# Side-chain variants of a nanobody against a bacterial cysteine methyltransferase

The site considered on this bacterial cysteine methyltransferase poses a problem of mixed chemistry. Its helices and loops place nonpolar side chains beside acidic and basic ones. Covering nonpolar surface is generally favorable, but stripping water from a neighboring charge is costly unless the binder supplies a partner for it.

Target sequence: MATLPPDEFKRAVYDLTRLIPAGRVSTYGAIARCIGASGASRRVGWALNQCFGEMPPVPAHRVVNRLGLLTGAVHFPVEAPMVDQLRAEGVEVFDNQVMGFDGVFWDPWKAGEW

Starting nanobody sequence: QVQLVETGGGLVQPGGSLRLSCTASGFTFSNAVMHWVRQAPGKGLEWLSGILLGIGSTFYADSVKGRFTISRDNAKNTLYLQMNSLQPDDTAVYFCAKGAAVGSVEGADYWGQGTQVTVSS

Modelled complex:
Amino acid sequence: MATLPPDEFKRAVYDLTRLIPAGRVSTYGAIARCIGASGASRRVGWALNQCFGEMPPVPAHRVVNRLGLLTGAVHFPVEAPMVDQLRAEGVEVFDNQVMGFDGVFWDPWKAGEW
Amino acid sequence: QVQLVETGGGLVQPGGSLRLSCTASGFTFSNAVMHWVRQAPGKGLEWLSGILLGIGSTFYADSVKGRFTISRDNAKNTLYLQMNSLQPDDTAVYFCAKGAAVGSVEGADYWGQGTQVTVSS
Repeated sequence: MATLPPDEFKRAVYDLTRLIPAGRVSTYGAIARCIGASGASRRVGWALNQCFGEMPPVPAHRVVNRLGLLTGAVHFPVEAPMVDQLRAEGVEVFDNQVMGFDGVFWDPWKAGEW
Repeated sequence: QVQLVETGGGLVQPGGSLRLSCTASGFTFSNAVMHWVRQAPGKGLEWLSGILLGIGSTFYADSVKGRFTISRDNAKNTLYLQMNSLQPDDTAVYFCAKGAAVGSVEGADYWGQGTQVTVSS
């Protein structure tokens, strides 16, 4: 069983996140599955919390938990809140949660099949 | 429906090089994460390499790092594996795959028939 070194794990998280189309969201767990990392949803969250200086930009605002909750919002810059970035892309957010989650969910495991 | 067809296998002498191709259809190739996997005679499947779309991040198993290079041509719906410094223990059937995790052979949803690579004097 091959596992990615920490730097390669972080790079994979960022690259998979960059694939999420504007107006769609994915989850920490869905990204973790694609990396083959058992129990890695928290590691994905940790990697995304460190992404705000990355080039090309990492659209971390498009990653939410499995319930559609914006659990990462506290880490976003005050001038560019997570909720505002999602709303700018046409994603409805109410009470810190993506509305209509099933309709906007993007699964990197199935990328290219839709 | 998803179809993957590998080509480019053959007989090569030790130290030689070979380039495998995988032609894809039935999905939007440019949006998919793609992988190479092999199965040597009497052995299990071994994940070799993966490539993400977009910015082109690539990943390699330690056994092939530095010798093999994965690439893709999205305009031709084709995945490639350039194999250099081939040795007899690289002898295997090589498959391209979709719906697998980076670094793992488990859970691959689709792969082709494979192409035989034989490294022998």

Every structure and binding outcome described here comes from computational prediction rather than measurement. Residues are numbered sequentially along each chain, not by an antibody scheme. Each variant is made from, and compared with, the parent sequence, meaning the best design up to that point.

## 1. Ser57Asn

Binder Ser57 lies in CDR2, the second of the three antigen-binding loops. Its contacts are unknown because the starting design cannot be placed reliably on the target. Mutation to asparagine ranks lower, and serine stays. The placement remains uncertain with the larger amide, so no contact explains the decline.

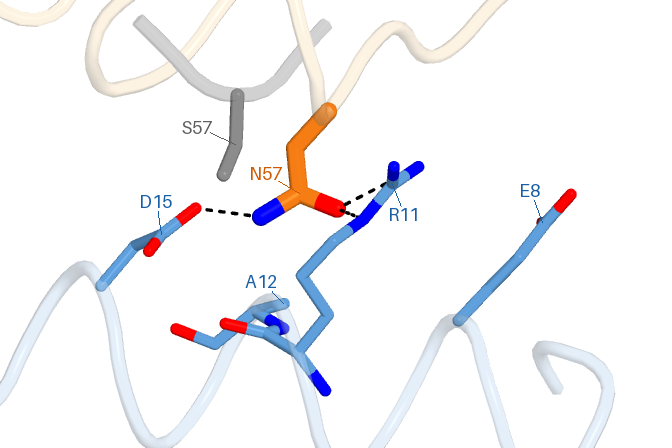
Ser57Asn is shown with the old side chain in gray, the new one in orange, and target Glu8, Arg11, Ala12 and Asp15 in blue. Each close-up shows one of several predicted models, with close polar atoms joined by dashes; a bond that most other predictions lack is treated as absent in the text.

## 2. Ser57Arg and Tyr110Phe

This variant puts a long cation at binder position 57 and removes the hydroxyl of Tyr110 in CDR3. Neither original residue has assignable contacts. The calculation disfavors the pair, which is dropped. No dependable binding geometry emerges, and the two effects cannot be separated.

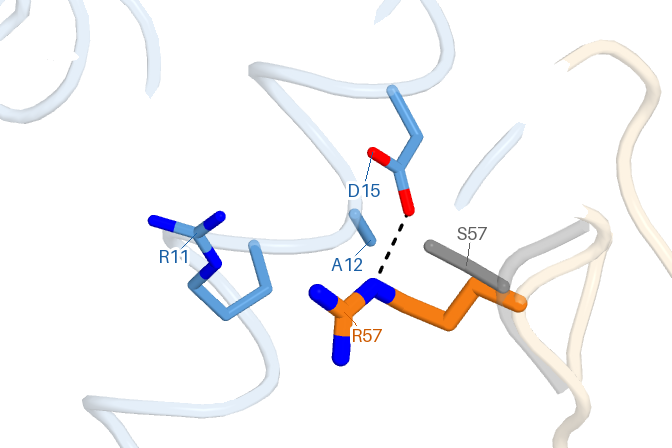
Ser57Arg is shown with target Arg11, Ala12 and Asp15.

## 3. Ala100Thr and Val102Phe

Two CDR3 residues without known partners are enlarged, Ala100 to a branched alcohol and Val102 to an aromatic. Together the mutations are predicted to weaken binding, and the parent sequence stands. The modelled complex is still too uncertain to offer a structural reason.

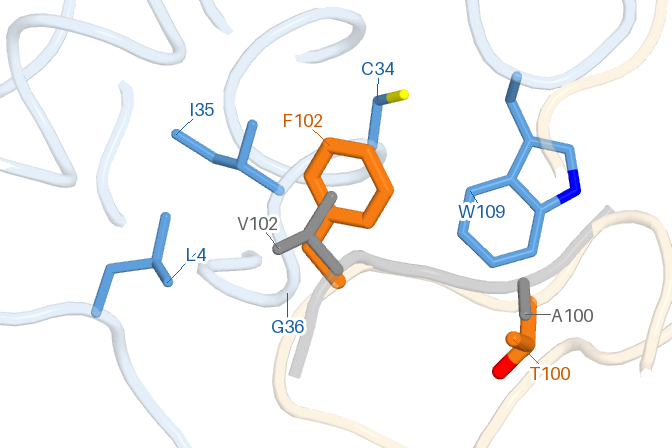
Ala100Thr and Val102Phe appear with target Leu4, Cys34, Ile35, Gly36 and Trp109.

## 4. Ala100Tyr and Tyr110Ala

These mutations in effect move a tyrosine from one end of CDR3 to the other, between positions whose contacts are undetermined. The variant ranks lower and is set aside. It also lacks a well-defined orientation on the target, leaving the cause open.

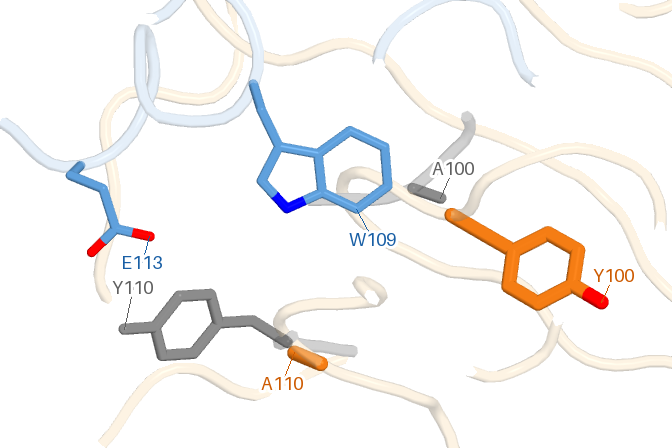
Ala100Tyr and Tyr110Ala appear with target Trp109 and Glu113.

## 5. Leu52Ile

Binder Leu52 in CDR2, which has no assignable contacts, becomes its isomer isoleucine. This mutation is predicted to strengthen binding greatly, and the variant becomes the parent sequence.

The nanobody now adopts a defined position, with Ile52 against target Asp15, Leu16 and Leu19 on one helix. Isoleucine has the same size as leucine but branches nearer the backbone. The gain therefore probably reflects shape, through a closer fit to the helix or a steadier CDR2 conformation.

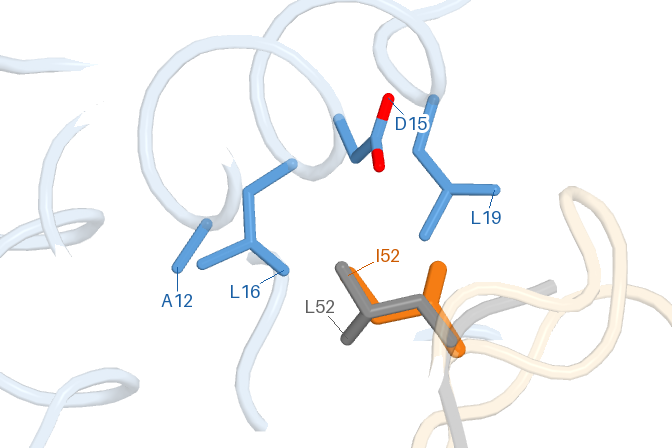
Leu52Ile is shown with target Ala12, Asp15, Leu16 and Leu19.

## 6. Ala100Phe

Binder Ala100 in CDR3 only grazes target Cys34 and Trp109, and here becomes phenylalanine. The variant ranks far lower, so alanine is retained.

The ring makes the same marginal contacts as the methyl group, while binder Ile55 gains a contact with target Leu19. These changes do not explain so large a loss. One possibility is that extra bulk strains CDR3, which would also fit the threonine and tyrosine variants at this position, although both carry a second mutation.

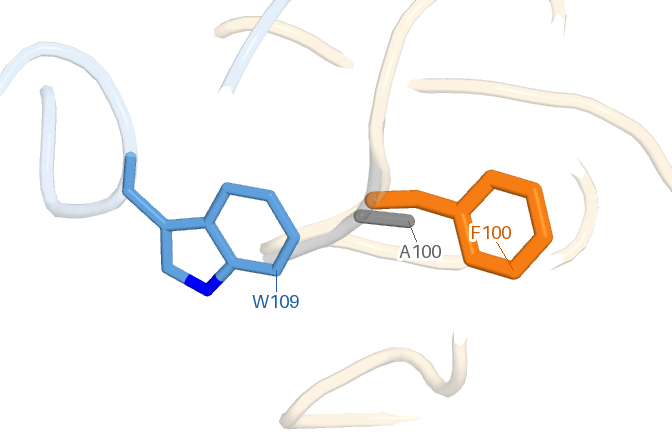
Ala100Phe is shown with target Trp109.

## 7. Val102Thr

Binder Val102 rests against target Leu4 and Ile35, and its backbone hydrogen-bonds to that of target Cys34. Threonine keeps the shape but exchanges a methyl for a hydroxyl. The calculation strongly disfavors this mutation, and it is not kept.

The nanobody can no longer be placed with confidence. Since size hardly changes, polarity is the likely cause: a hydroxyl between two aliphatic side chains would give up water without finding a hydrogen-bond partner.

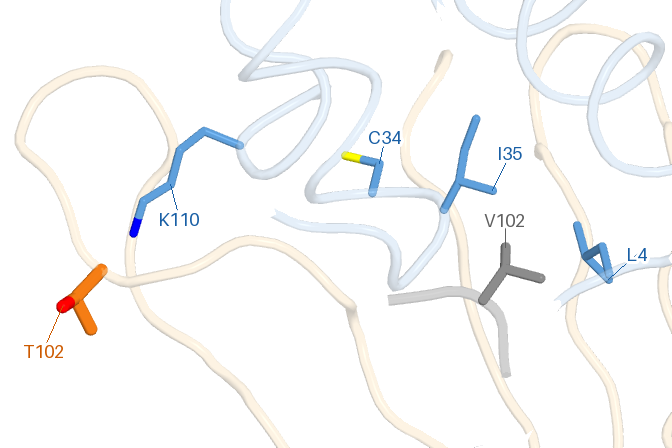
Val102Thr is overlaid on the parent pose with target Leu4, Cys34, Ile35 and Lys110.

## 8. Gly99Met and Val102Leu

In CDR3, Gly99 becomes methionine and Val102 becomes leucine. The glycine backbone hydrogen-bonds to target Trp109, while the valine contacts target Leu4, Cys34 and Ile35. Predicted binding is much weaker, and the parent sequence is unchanged.

No reliable arrangement of the complex remains. Methionine may crowd the loop or forbid a backbone conformation open to glycine, but this variant alone cannot show which mutation is responsible.

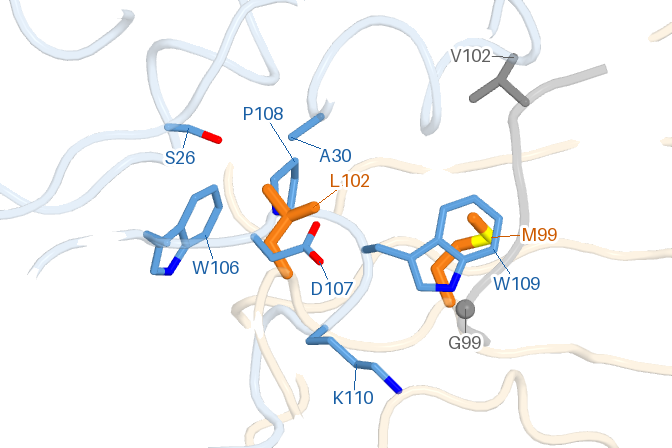
Gly99Met and Val102Leu are overlaid on the parent pose with target residues including Trp106, Pro108, Trp109 and Lys110.

## 9. Leu53Pro and Val102Leu

Binder Leu53 in CDR2, which has no consistent target contact, becomes proline. Val102, lying against target Leu4 and Ile35, again becomes leucine. The combination ranks higher, and both mutations join Ile52 in the parent sequence.

Pro53 meets target Leu19. Leu102 keeps the contact with target Leu4 and the backbone bond to Cys34, but loses Ile35. Elsewhere, binder Ile52, Ile55 and Phe59 gain contacts with target Ala12, Pro56 and Glu8, respectively. Binder Ile55 and Ser57 stop packing against target Asp15, and Ser57 loses a hydrogen bond to target Arg11.

Proline may stiffen CDR2 in a shape suited to the helix, though neither mutation can be credited alone. The tolerance of Leu102 here suggests that Gly99Met is the greater liability in variant 8.

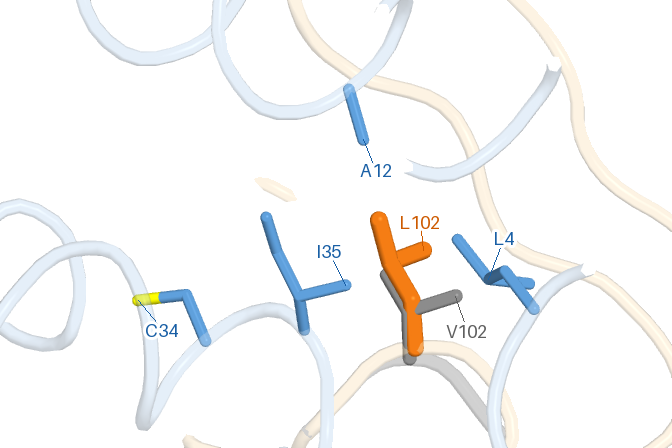
Val102Leu is shown with target Leu4, Ala12, Cys34 and Ile35.

## 10. Leu102Trp and Asp109Ile

Binder Leu102, which contacts target Leu4 and Cys34, becomes tryptophan. Isoleucine replaces binder Asp109, also in CDR3, which forms a salt bridge with target Lys110 and both touches and hydrogen-bonds to target Trp109. The pair is strongly disfavored and is discarded.

The nanobody docks differently, with Trp102 against target Asp15, Arg18 and Leu19 and hydrogen-bonded to the Asp15 backbone. Binder Ile109 meets target Trp114. The indole may be too large for the original site, the lost carboxylate may release an anchor, or both.

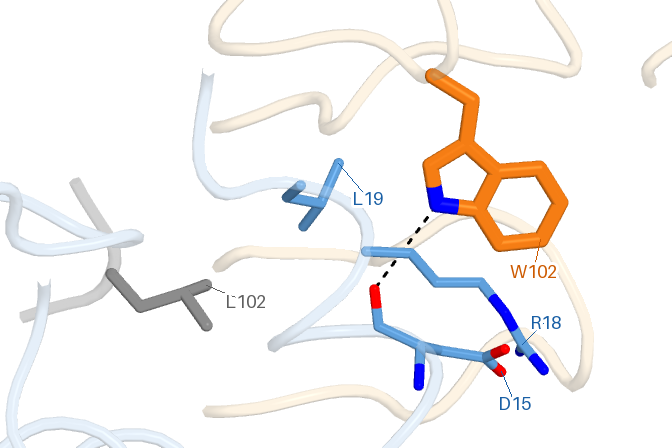
Leu102Trp is shown with target Asp15, Arg18 and Leu19, with the parent binder overlaid on the variant's pose.

## 11. Pro53Tyr and Ile55Asp

Within CDR2, tyrosine replaces Pro53, which touches target Leu19, and aspartate replaces Ile55, which lies against target Arg18 and Pro56. These mutations are predicted to weaken binding, and neither is carried forward.

Tyr53 contacts target Asp15 and Leu19 and hydrogen-bonds to the former. Asp55 finds no lasting partner, despite the arginine nearby. Losing the isoleucine's packing or the proline's rigidity plausibly outweighs the new bond.

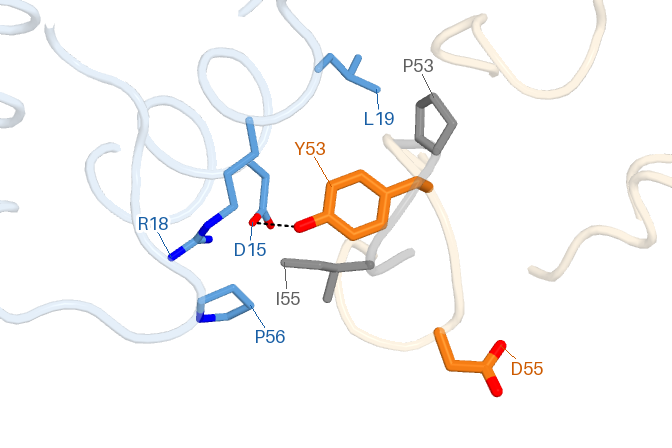
Pro53Tyr and Ile55Asp appear with target Asp15, Arg18, Leu19 and Pro56.

## 12. Ala32Gly

This mutation removes the methyl group of Ala32 in CDR1, which only brushes target Ala111. The ranking is essentially unchanged, and the parent sequence is kept. Gly32 makes the same slight contact, and binder Val2 gains one with target Glu113. The methyl apparently contributes little at this edge of the interface.

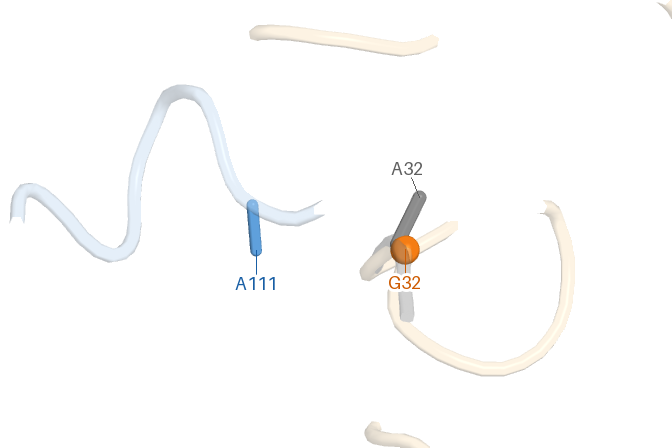
Ala32Gly is shown with target Ala111.

## 13. Thr58Gln

Binder Thr58 in CDR2 hydrogen-bonds through its backbone to target Arg11. With glutamine in its place, the calculation shows no clear preference, so threonine stays. The bond persists, and binder Val2 again picks up target Glu113. An interaction made by the main chain probably leaves some freedom in the choice of side chain.

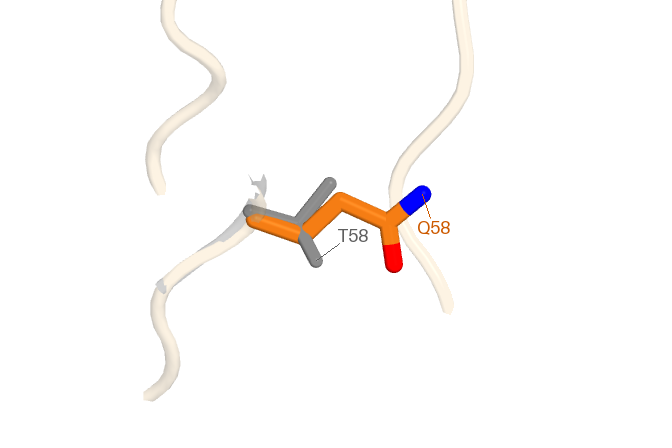
Thr58Gln is shown with no target residue near enough to be drawn.

## 14. Lys98Ile

Isoleucine replaces Lys98 at the base of CDR3. The lysine lies against target Glu113, forms a salt bridge with it, and hydrogen-bonds to the backbone of target Ala111. Predicted binding stays about the same, and the mutation is not adopted.

Ile98 instead contacts target Trp114, as do binder Phe27 and Tyr110, while binder Asp109 hydrogen-bonds to it. Binder Asp109 loses its packing against target Trp109, and binder Tyr110 its hydrogen bond to target Glu113. The new cluster around the tryptophan seems to offset the lost polar interactions.

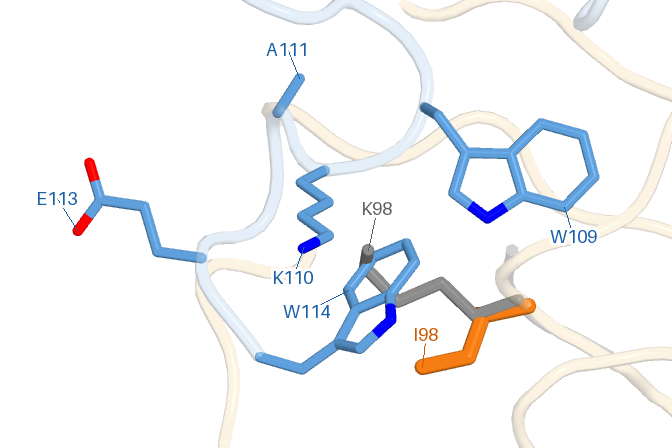
Lys98Ile is shown with target Trp109, Lys110, Ala111, Glu113 and Trp114.

## 15. Thr58Tyr and Gly103Trp

Aromatic residues replace binder Thr58, whose backbone bonds to target Arg11, and Gly103 in CDR3, which scarcely reaches target Ala2. The variant ranks far below the parent sequence and is dropped.

Its position on the target becomes indeterminate. Because position 58 accepts glutamine, suspicion falls more on replacing a flexible glycine with the largest side chain, but an effect of the tyrosine is not excluded.

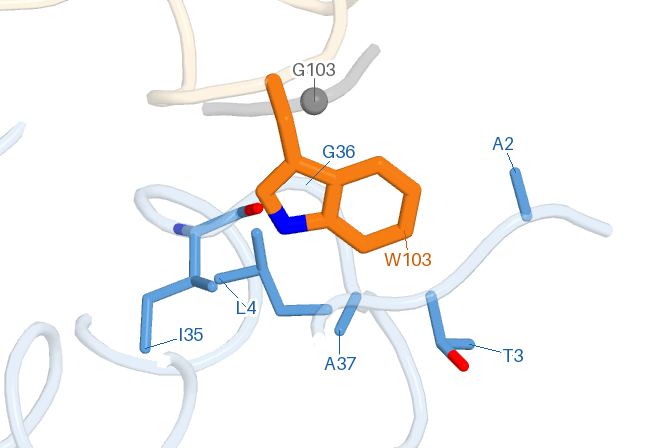
Gly103Trp is shown with target residues including Ala2, Leu4, Ile35 and Gly36.

## 16. Phe59Tyr and Asp109Leu

Binder Phe59 in CDR2, nestled among target Leu4, Glu8, Arg11 and Ala12, gains a hydroxyl. Binder Asp109, the polar partner of target Trp109 and Lys110, becomes leucine. The mutations are predicted to weaken binding sharply, and the parent sequence stands.

Tyr59 hydrogen-bonds to the backbone of target Ala12 but loses Glu8, and binder Ile52 no longer reaches Ala12. Leu109 touches both former partners without the hydrogen bond or salt bridge. Both variants lacking this aspartate fare much worse, suggesting that its carboxylate matters, although neither isolates it.

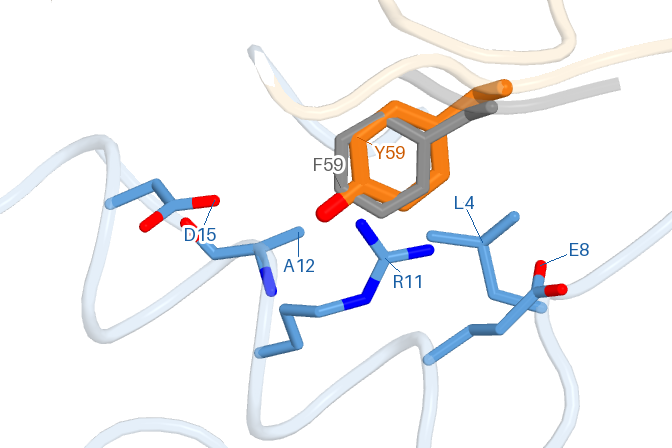
Phe59Tyr is shown with target Leu4, Glu8, Arg11, Ala12 and Asp15.

## 17. Thr28Val

Binder Thr28 in CDR1 touches target Gly112, and their backbones share a hydrogen bond. Valine exchanges its hydroxyl for a methyl. The variant ranks about level with the parent sequence, which is retained. Both interactions survive, so the hydroxyl appears dispensable.

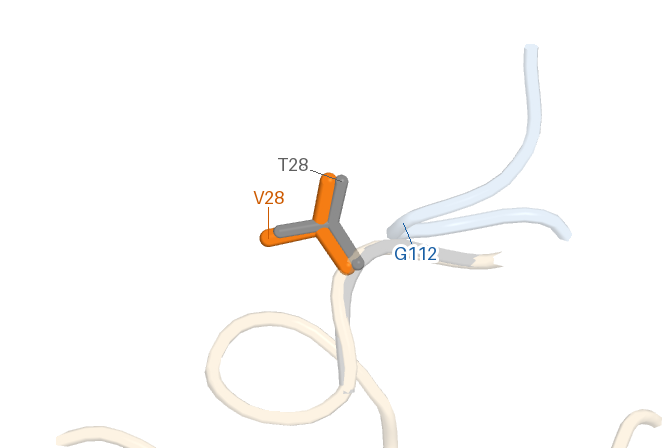
Thr28Val is shown with target Gly112.

## The resulting design and the target's preferences

The best design overall is variant 9, which carries Leu52Ile, Leu53Pro and Val102Leu. It ranks far above the starting design, and its interface is predicted with confidence.

Final nanobody sequence: QVQLVETGGGLVQPGGSLRLSCTASGFTFSNAVMHWVRQAPGKGLEWLSGIIPGIGSTFYADSVKGRFTISRDNAKNTLYLQMNSLQPDDTAVYFCAKGAALGSVEGADYWGQGTQVTVSS

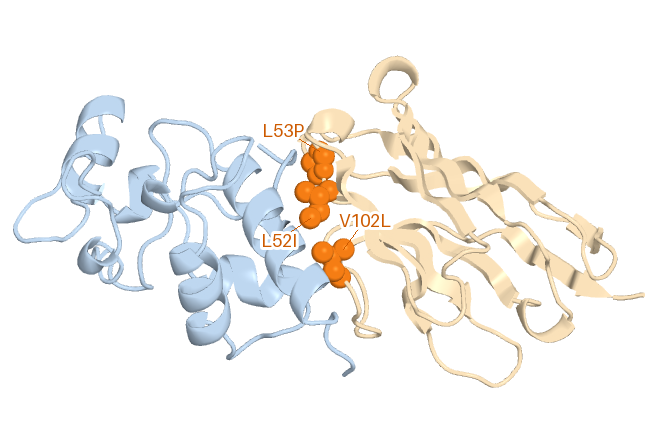
The whole final complex shows the target in pale blue and the binder in pale orange, with binder Ile52, Pro53 and Leu102 as orange spheres.

The predictions favor a largely nonpolar CDR2 surface along the target helix from Glu8 to Leu19. Isoleucine at binder position 52 has the clearest support, with Pro53, Ile55 and Phe59 extending the packing. Polar groups meet the helix's charges: binder Ser57 pairs with target Asp15, the binder Thr58 backbone with target Arg11, and framework Lys65 with target Glu8.

In CDR3, they favor valine or leucine at position 102, beside target Leu4 and backbone-bonded to Cys34. Aspartate is probably preferred at binder position 109, facing target Trp109 and Lys110. Binder Ala101 and Val105 add contacts with target Trp109 and Met1, respectively, while binder Phe27, Lys98 and Tyr110 gather around target Glu113.

Binder positions 28, 32, 58 and 98 each accept a substitution without predicted benefit. The calculations argue most directly against a hydroxyl at position 102 and a large ring at position 100. On the weaker evidence of paired mutations, they also disfavor bulk in place of Gly99 or Gly103, an aromatic at position 102, a negative charge at position 55, and a nonpolar replacement for Asp109.